Mutating a minibinder against a bacterial tetratricopeptide repeat-containing protein

The target was a tetratricopeptide repeat-containing protein from bacteria.

Target sequence: MAYVPGEQGAYIEKLMDRSNDEWDKNNFEKSILLLEEAWEEIPEDKNIYDESFLIVWGILEISIQIGDYDRLRHWVDRIFTADPERGDFGEREMWAGRVAYELGEFSKAKKYIEIAVTKSRGKCFSSKDDGKYLKFYKEN

Starting binder: MEKEEFLRELYMDLRYAYKPLSVSEGVSLEAYKEYVEYVKEHLEEELYEKLKDKSSEEIFKEVKERMLEFVEELRK

Structure prediction before any mutation:
Amino acid sequence: MAYVPGEQGAYIEKLMDRSNDEWDKNNFEKSILLLEEAWEEIPEDKNIYDESFLIVWGILEISIQIGDYDRLRHWVDRIFTADPERGDFGEREMWAGRVAYELGEFSKAKKYIEIAVTKSRGKCFSSKDDGKYLKFYKEN
Amino acid sequence: MEKEEFLRELYMDLRYAYKPLSVSEGVSLEAYKEYVEYVKEHLEEELYEKLKDKSSEEIFKEVKERMLEFVEELRK
């Protein structure tokens, strides 16, 4: 369980903070580009650093927001490999399910959403914006 | 651990703890942001003194637990 140390880690954090600032201004493409730059700054093996999970999460979240399906296809599998030592209450399957739904891969979406609901003990997808995923799951 | 380094890790831990809590406990982005500001205004010195000699795992567990307690008291 480790963040990137020293000045390199501080620089990654600054990029992530700038990404949040751009998100708050609705500058979604610039927000993603800053996260991708932060990803590039993580030393190899990137997966062992806690920032890797945070960055993948942010990229998927913003990519769904703006309908960037190419980024979704490119990034989604990394939600399963980034920072494997951290606890898991279904958030990895939640993202995989969300992305599969948005890409029209409905059999895959149903499988992942079921796992996410089970692991989270029914608590995932509880926000207002997540109602479509639960409705899809319950109807299929 | 130096205070500046501790505070950097503290804010990364807050950011990281929000992710699983948003899934497992339904913690909202607004509540998370409110807790971050509360930490900045009121808790930095207390957390530093309590946690500066703890392991990263112990610190993360404490941060996550405190965030959930704060959010539950807000009652949204």
């Amino acid at each position: 369980m480790a963040y990137v140390p020293g000045e390199q880690g501080a620089y990654i954090e600054k990029l992530m903070d700038r990404s949040n600032d751009e998100w708050d201004k609705n500058n979604f493409e610039k927000s993603i580009l800053l996260l991708e730059e932060a990803w590039e700054e993580i030393p190899e093996d990137k997966n062992i650093y806690d920032e890797s999970f945070l960055i993948v999460w942010g990229i998927l979240e913003i990519s769904i927001q703006i309908g960037d399906y190419d980024r979704l296809r490119h990034w989604v599998d990394r939600i399963f490999t980034a920072d494997p030592e951290r606890g898991d209450f279904g958030e990895r399957e939640m993202w995989a399910g969300r992305v599969a739904y948005e890409l029209g891969e409905f059999s895959k979406a149903k499988k992942y959403i079921e796992i996410a609901v089970t692991k989270s003990r029914g608590k995932c997808f509880s926000s207002k914006d997540d109602g479509k995923y639960l409705k899809f799951y319950k109807e299929n | 651990m130096e205070k500046e380094e501790f505070l950097r890790e503290l804010y990364m831990d807050l950011r990281y703890a929000y992710k699983p809590l948003s899934v497992s406990e339904g913690v909202s982005l607004e509540a998370y942001k409110e807790y971050v500001e509360y930490v900045k205004e009121h808790l930095e010195e207390e957390l530093y003194e309590k946690l500066k000699d703890k392991s990263s795992e112990e610190i993360f567990k404490e941060v996550k637990e405190r965030m959930l307690e704060f959010v539950e008291e807000l009652r949204k």

Every structure and binding effect described here was computed, not measured.

The first variant set Met12Arg, Lys19Arg, Tyr35Phe and Phe60Glu against the starting binder, which served as the template, and predicted binding favored the template by far. Binder Met12 had rested against target Tyr3, Glu13 and Glu51, and binder Phe60 against target Met1 and Arg86. The variant had no reliable pose, perhaps because both nonpolar side chains had become charged.

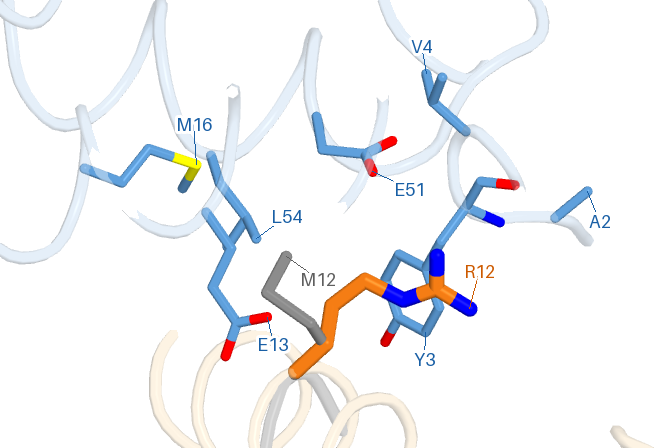
Met12Arg laid onto the template's pose near target Tyr3 and Glu13, with the old side chain gray, the new one orange and target residues blue. Dashes in these pictures mark polar contacts in a single prediction; the description keeps to bonds found in a majority of the models.

With Asp13Glu, Lys19Arg and Glu34Lys, predicted binding was essentially unaffected, and the template stayed. Binder Glu13 gained a salt bridge to target Arg86 but approached the like-charged target Asp50, effects that may have cancelled. Binder Arg19 kept contact with target Trp57 but not Leu54, while binder position 34 made no steady contact.

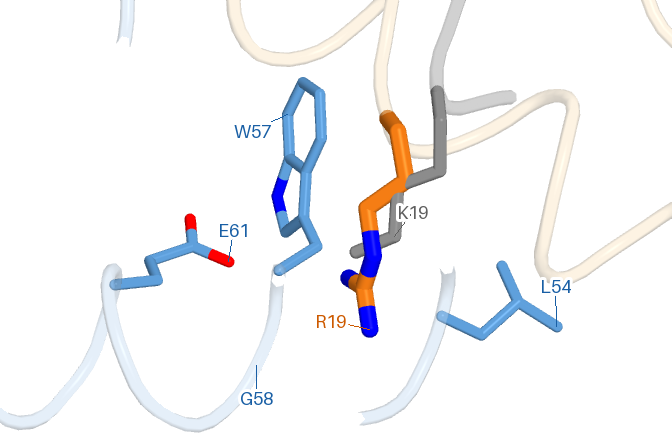
Lys19Arg beside target Leu54, Trp57 and Glu61.

Met12Tyr, Val23Trp and Phe60Gln were predicted to make binding much weaker. Binder Val23 had sat against target Glu91, Met94 and Cys124, where tryptophan may have been too bulky, though no dependable pose emerged to show this.

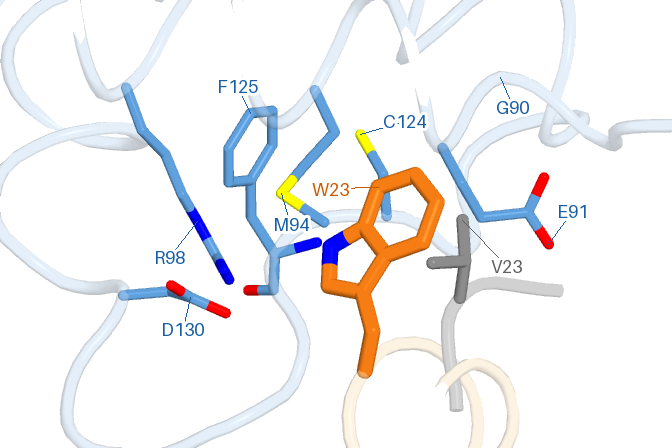
Val23Trp beside target Glu91, Met94 and Cys124.

In the variant with Glu9Asp, Lys19Ile, Pro20Ile and Phe60Tyr, computed binding was greatly enhanced. On the binder's first helix, Ile19 lay against target Phe53 and Trp57, and Ile20 reached target Phe89 and Glu91, where proline had only grazed the latter. Binder Asp9 settled against target Tyr3, and Tyr60, on the binder's third helix, retained target Arg86. Branched hydrocarbon side chains plausibly suited the aromatic surface, but no mutation was tested alone. All four were carried into the new template.

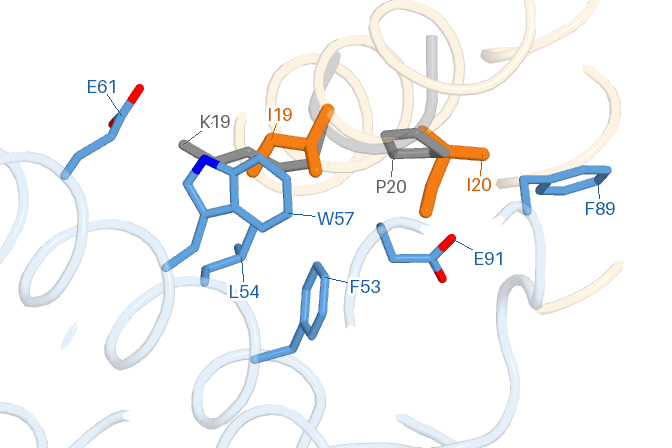
Lys19Ile and Pro20Ile beside target Phe53, Trp57 and Phe89.

Arg15Leu, Tyr16His, Ser24Glu and Tyr60Asp yielded a binder expected to grip far less firmly than the template. Binder Tyr16 had nestled among target Asp50, Phe53, Leu54 and Arg86 and hydrogen-bonded to target Asp83. The shorter histidine might not have spanned that site, but the variant could not be placed with confidence.

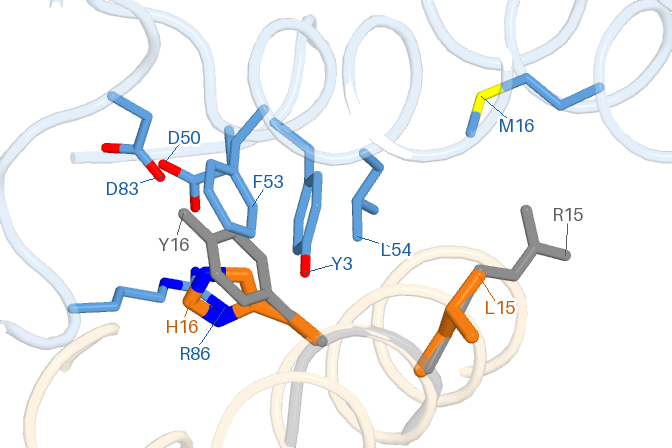
Tyr16His and Arg15Leu laid onto the template's pose near target Phe53, Leu54 and Asp83.

Carrying Met12Arg, Val23Ile and Ser56Asp, the binder was predicted to attach far less firmly. In the template, binder Met12 had touched target Tyr3, Glu13 and Met16, and binder Val23 had touched target Phe89, Glu91 and Met94. Added charge or bulk may have disturbed these sites; without a trustworthy pose, the cause stayed open.

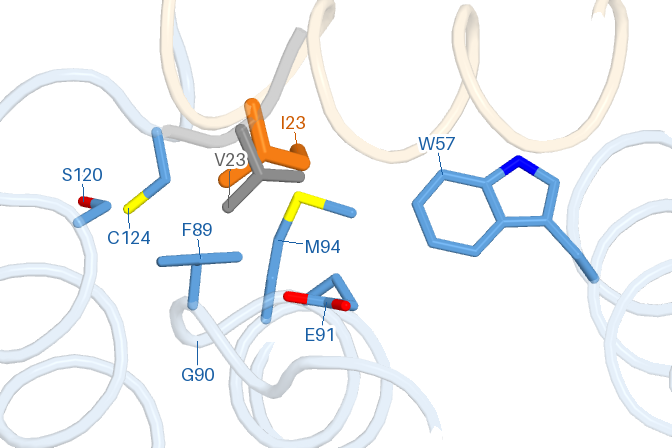
Val23Ile beside target Phe89, Glu91 and Met94.

Asp13Tyr, Ala17Val and Ser22Phe against the template gave the template a large advantage in predicted binding. No convincing pose was found. Binder Asp13 had hydrogen-bonded to target Tyr3 and formed a salt bridge with target Arg86, a charge pairing that tyrosine cannot supply. The other two positions had made little or no contact.

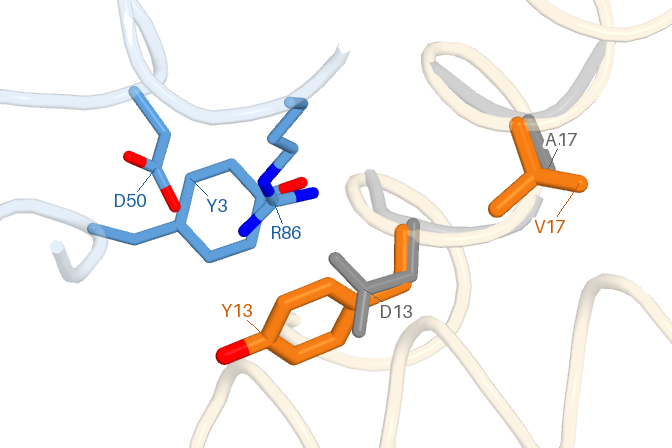
Asp13Tyr and Ala17Val laid onto the template's pose near target Tyr3, Asp50 and Arg86.

With Arg8Lys, Asp9Pro, Arg15Ala and Glu25Arg, modelled binding suffered. Salt bridges disappeared between binder position 15 and target Asp17, and between binder position 25 and target Arg121 and Lys123. Arginine probably suited that positive patch poorly. Binder Pro9 still touched target Tyr3, although proline tends to strain a helix.

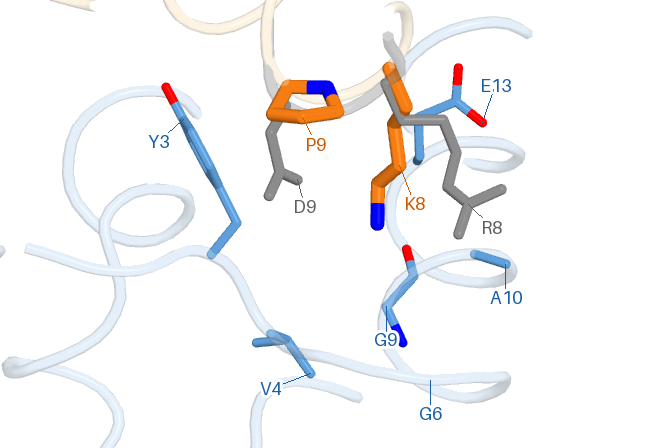
Arg8Lys and Asp9Pro beside target Tyr3, Ala10 and Glu13.

By prediction, Arg8Lys, Met12Arg, Asp13Tyr and Ile19Arg made binding much weaker. Binder Arg12 gained a salt bridge to target Glu13, but binder Tyr13 lost its hold on target Tyr3 and Arg86, and binder Arg19 exchanged target Phe53 for Leu54. The new charge pair apparently could not repay the losses.

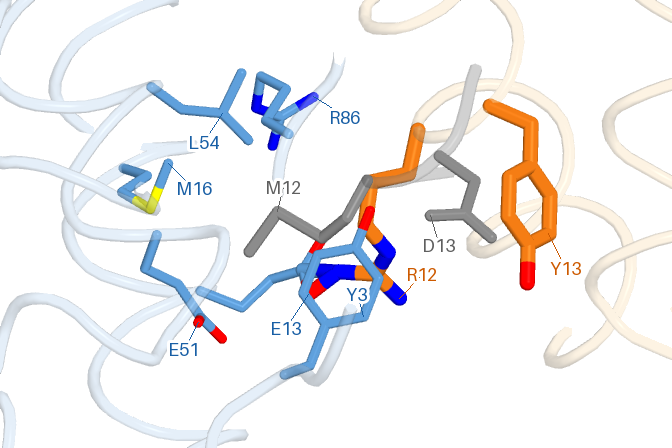
Met12Arg and Asp13Tyr beside target Tyr3, Glu13 and Arg86.

In the variant with Arg15Ala, Tyr16Phe, Ser24Gly and Tyr60Ile, computed binding was sharply diminished, and the pose was uncertain. Phenylalanine lacks the hydroxyl with which binder Tyr16 presumably bonded to target Asp83. Glycine may also have loosened the helix where binder Ser24 had met target Phe89 and Arg121.

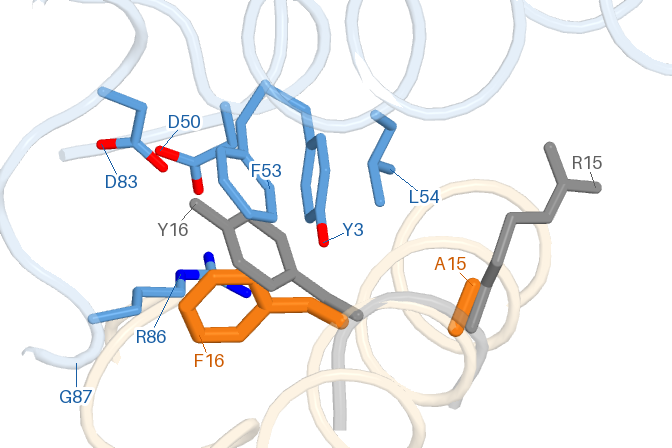
Tyr16Phe and Arg15Ala laid onto the template's pose near target Leu54, Asp83 and Arg86.

Asp9Lys, Asp13Glu and Ile19Arg produced a binder predicted to grip less firmly than the template. Binder Glu13 kept the salt bridge to target Arg86, but lost target Tyr3 and neared target Asp50. Binder Arg19 again gave up target Phe53, suggesting that isoleucine fitted this aromatic patch better.

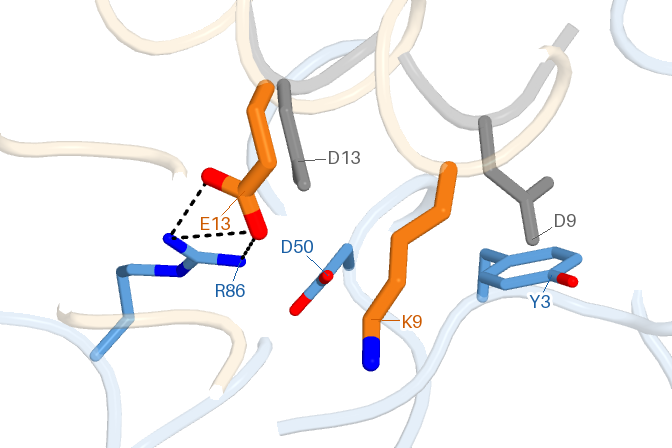
Asp13Glu and Asp9Lys beside target Tyr3, Asp50 and Arg86.

Bearing Arg8Tyr, Asp13Glu, Tyr16Leu and Tyr60Glu, the binder was expected to attach much less firmly. Binder Tyr16 and Tyr60 had both lain against target Arg86. Aromatic rings pair well with arginine's flat, charged end, so losing both may have mattered, though no reliable pose was available to check.

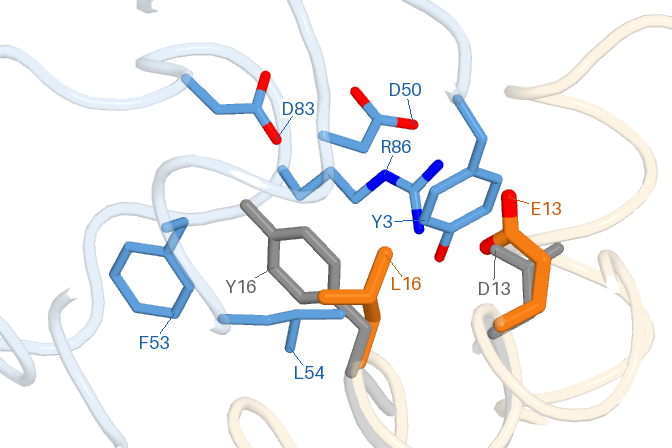
Tyr16Leu and Asp13Glu laid onto the template's pose near target Tyr3, Asp83 and Arg86.

Between the variant with Asp13Tyr, Tyr16Lys and Glu25Arg and the template, predicted binding strongly favored the template. The variant found no dependable placement. Each mutation made the binder more positive near target Arg86, Arg121 or Lys123, so lost salt bridges and repulsion were plausible causes.

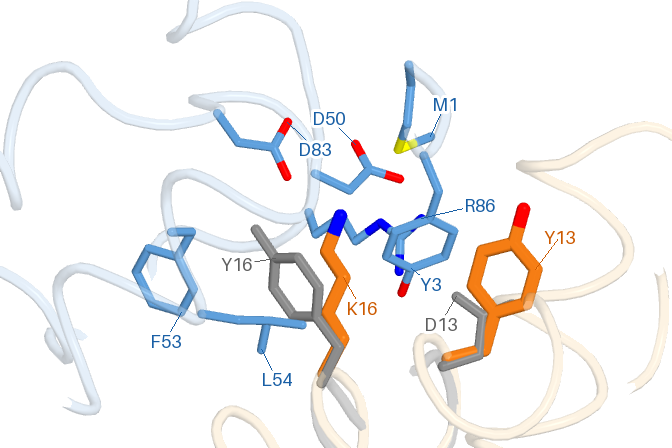
Tyr16Lys and Asp13Tyr laid onto the template's pose near target Tyr3, Asp50 and Arg86.

With Met12Pro, Ile19Arg, Ile20Ser and Ser24Thr, modelled binding suffered badly. The pose shifted, and binder positions 12, 20 and 24 lost all steady contact, including that with target Tyr3 and Phe89. A mid-helix proline and the removal of both isoleucines could each have contributed.

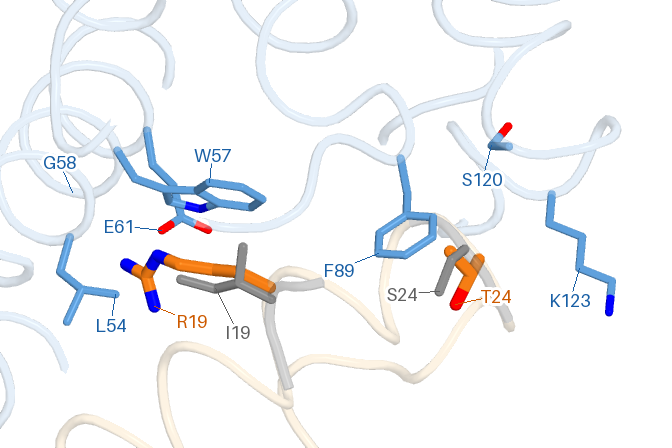
Ile19Arg and Ser24Thr beside target Trp57 and Phe89.

Asp13Glu, Arg15Lys and Glu72Lys were predicted to make binding stronger. Binder Glu13 held target Tyr3 and Arg86 despite nearby target Asp50, and binder Ser56 gained hydrogen bonds to target Asp50 and Arg86. Yet binder Lys15 lost the salt bridge to target Asp17, and binder Lys72 made no steady contact. Closer seating of the third helix may have helped, but the contacts explained the gain only partly. All three mutations entered the template.

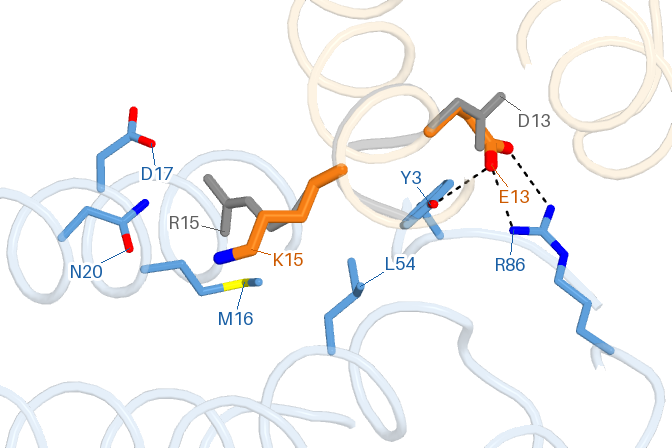
Asp13Glu and Arg15Lys beside target Tyr3, Asp17 and Arg86.

In the variant with Arg8Lys, Met12Arg, Ile19Arg and Ser22Ala, computed binding was greatly diminished. Binder Arg19 gained a salt bridge to target Glu61 but left target Phe53. Binder Arg12 lost target Glu13 and Met16, and binder Lys8 lost target Ala10. Once more, a new salt bridge seemed a poor trade for close packing.

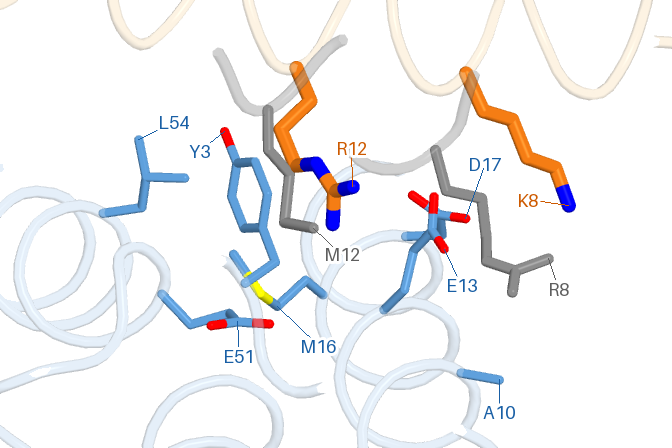
Met12Arg and Arg8Lys beside target Ala10, Glu13 and Met16.

Glu13Tyr, Ile19Arg, Val23Ile and Ser24Thr gave a binder expected to grip far less firmly than the template. The mutations removed the acid paired with target Arg86 and the isoleucine on target Phe53 and Trp57. Either loss could have mattered, but no credible pose emerged.

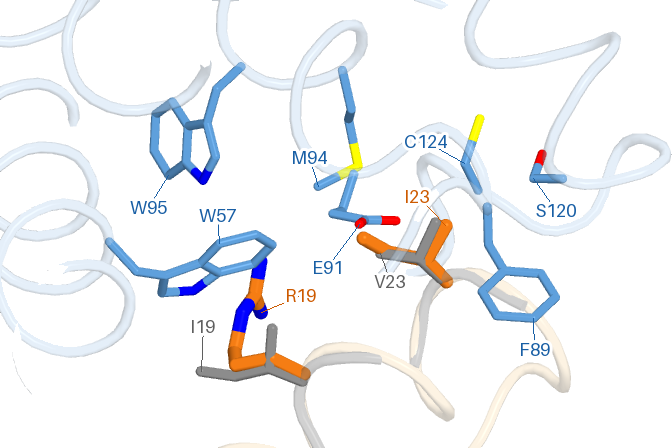
Val23Ile and Ile19Arg laid onto the template's pose near target Trp57, Phe89 and Met94.

The best design overall carried Glu9Asp, Asp13Glu, Arg15Lys, Lys19Ile, Pro20Ile, Phe60Tyr and Glu72Lys, and was predicted to bind far better than the starting binder.

Final sequence: MEKEEFLRDLYMELKYAYIILSVSEGVSLEAYKEYVEYVKEHLEEELYEKLKDKSSEEIYKEVKERMLEFVKELRK

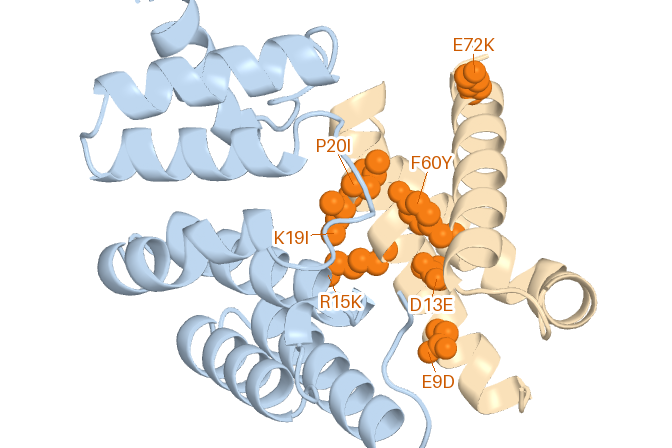
The final complex, with the target pale blue, the binder pale orange and side chains that differ from the start as orange spheres.

The predictions favored a largely nonpolar face on the binder's first helix: Met12 against target Tyr3 and Met16, Tyr16 against target Phe53 and Leu54 with a hydrogen bond to target Asp83, Ile19 and Ile20 across target Phe53, Trp57 and Phe89, and a compact Val23 beside target Met94. They also favored acids at binder positions 13 and 25, facing target Arg86 and Arg121, and a small Ser24 on the binder. From the binder's third helix, Ser56, Glu57 and aromatic Tyr60 gathered around target Arg86.

The predictions disfavored variants that replaced binder Met12, Tyr16 or Ser24, put tyrosine at 13, exchanged Ile19 or Glu25 for arginine, enlarged Val23, removed the ring at 60 or introduced proline at 9 or 12. Because the mutations always came in groups, these were patterns across variants rather than verdicts on single residues.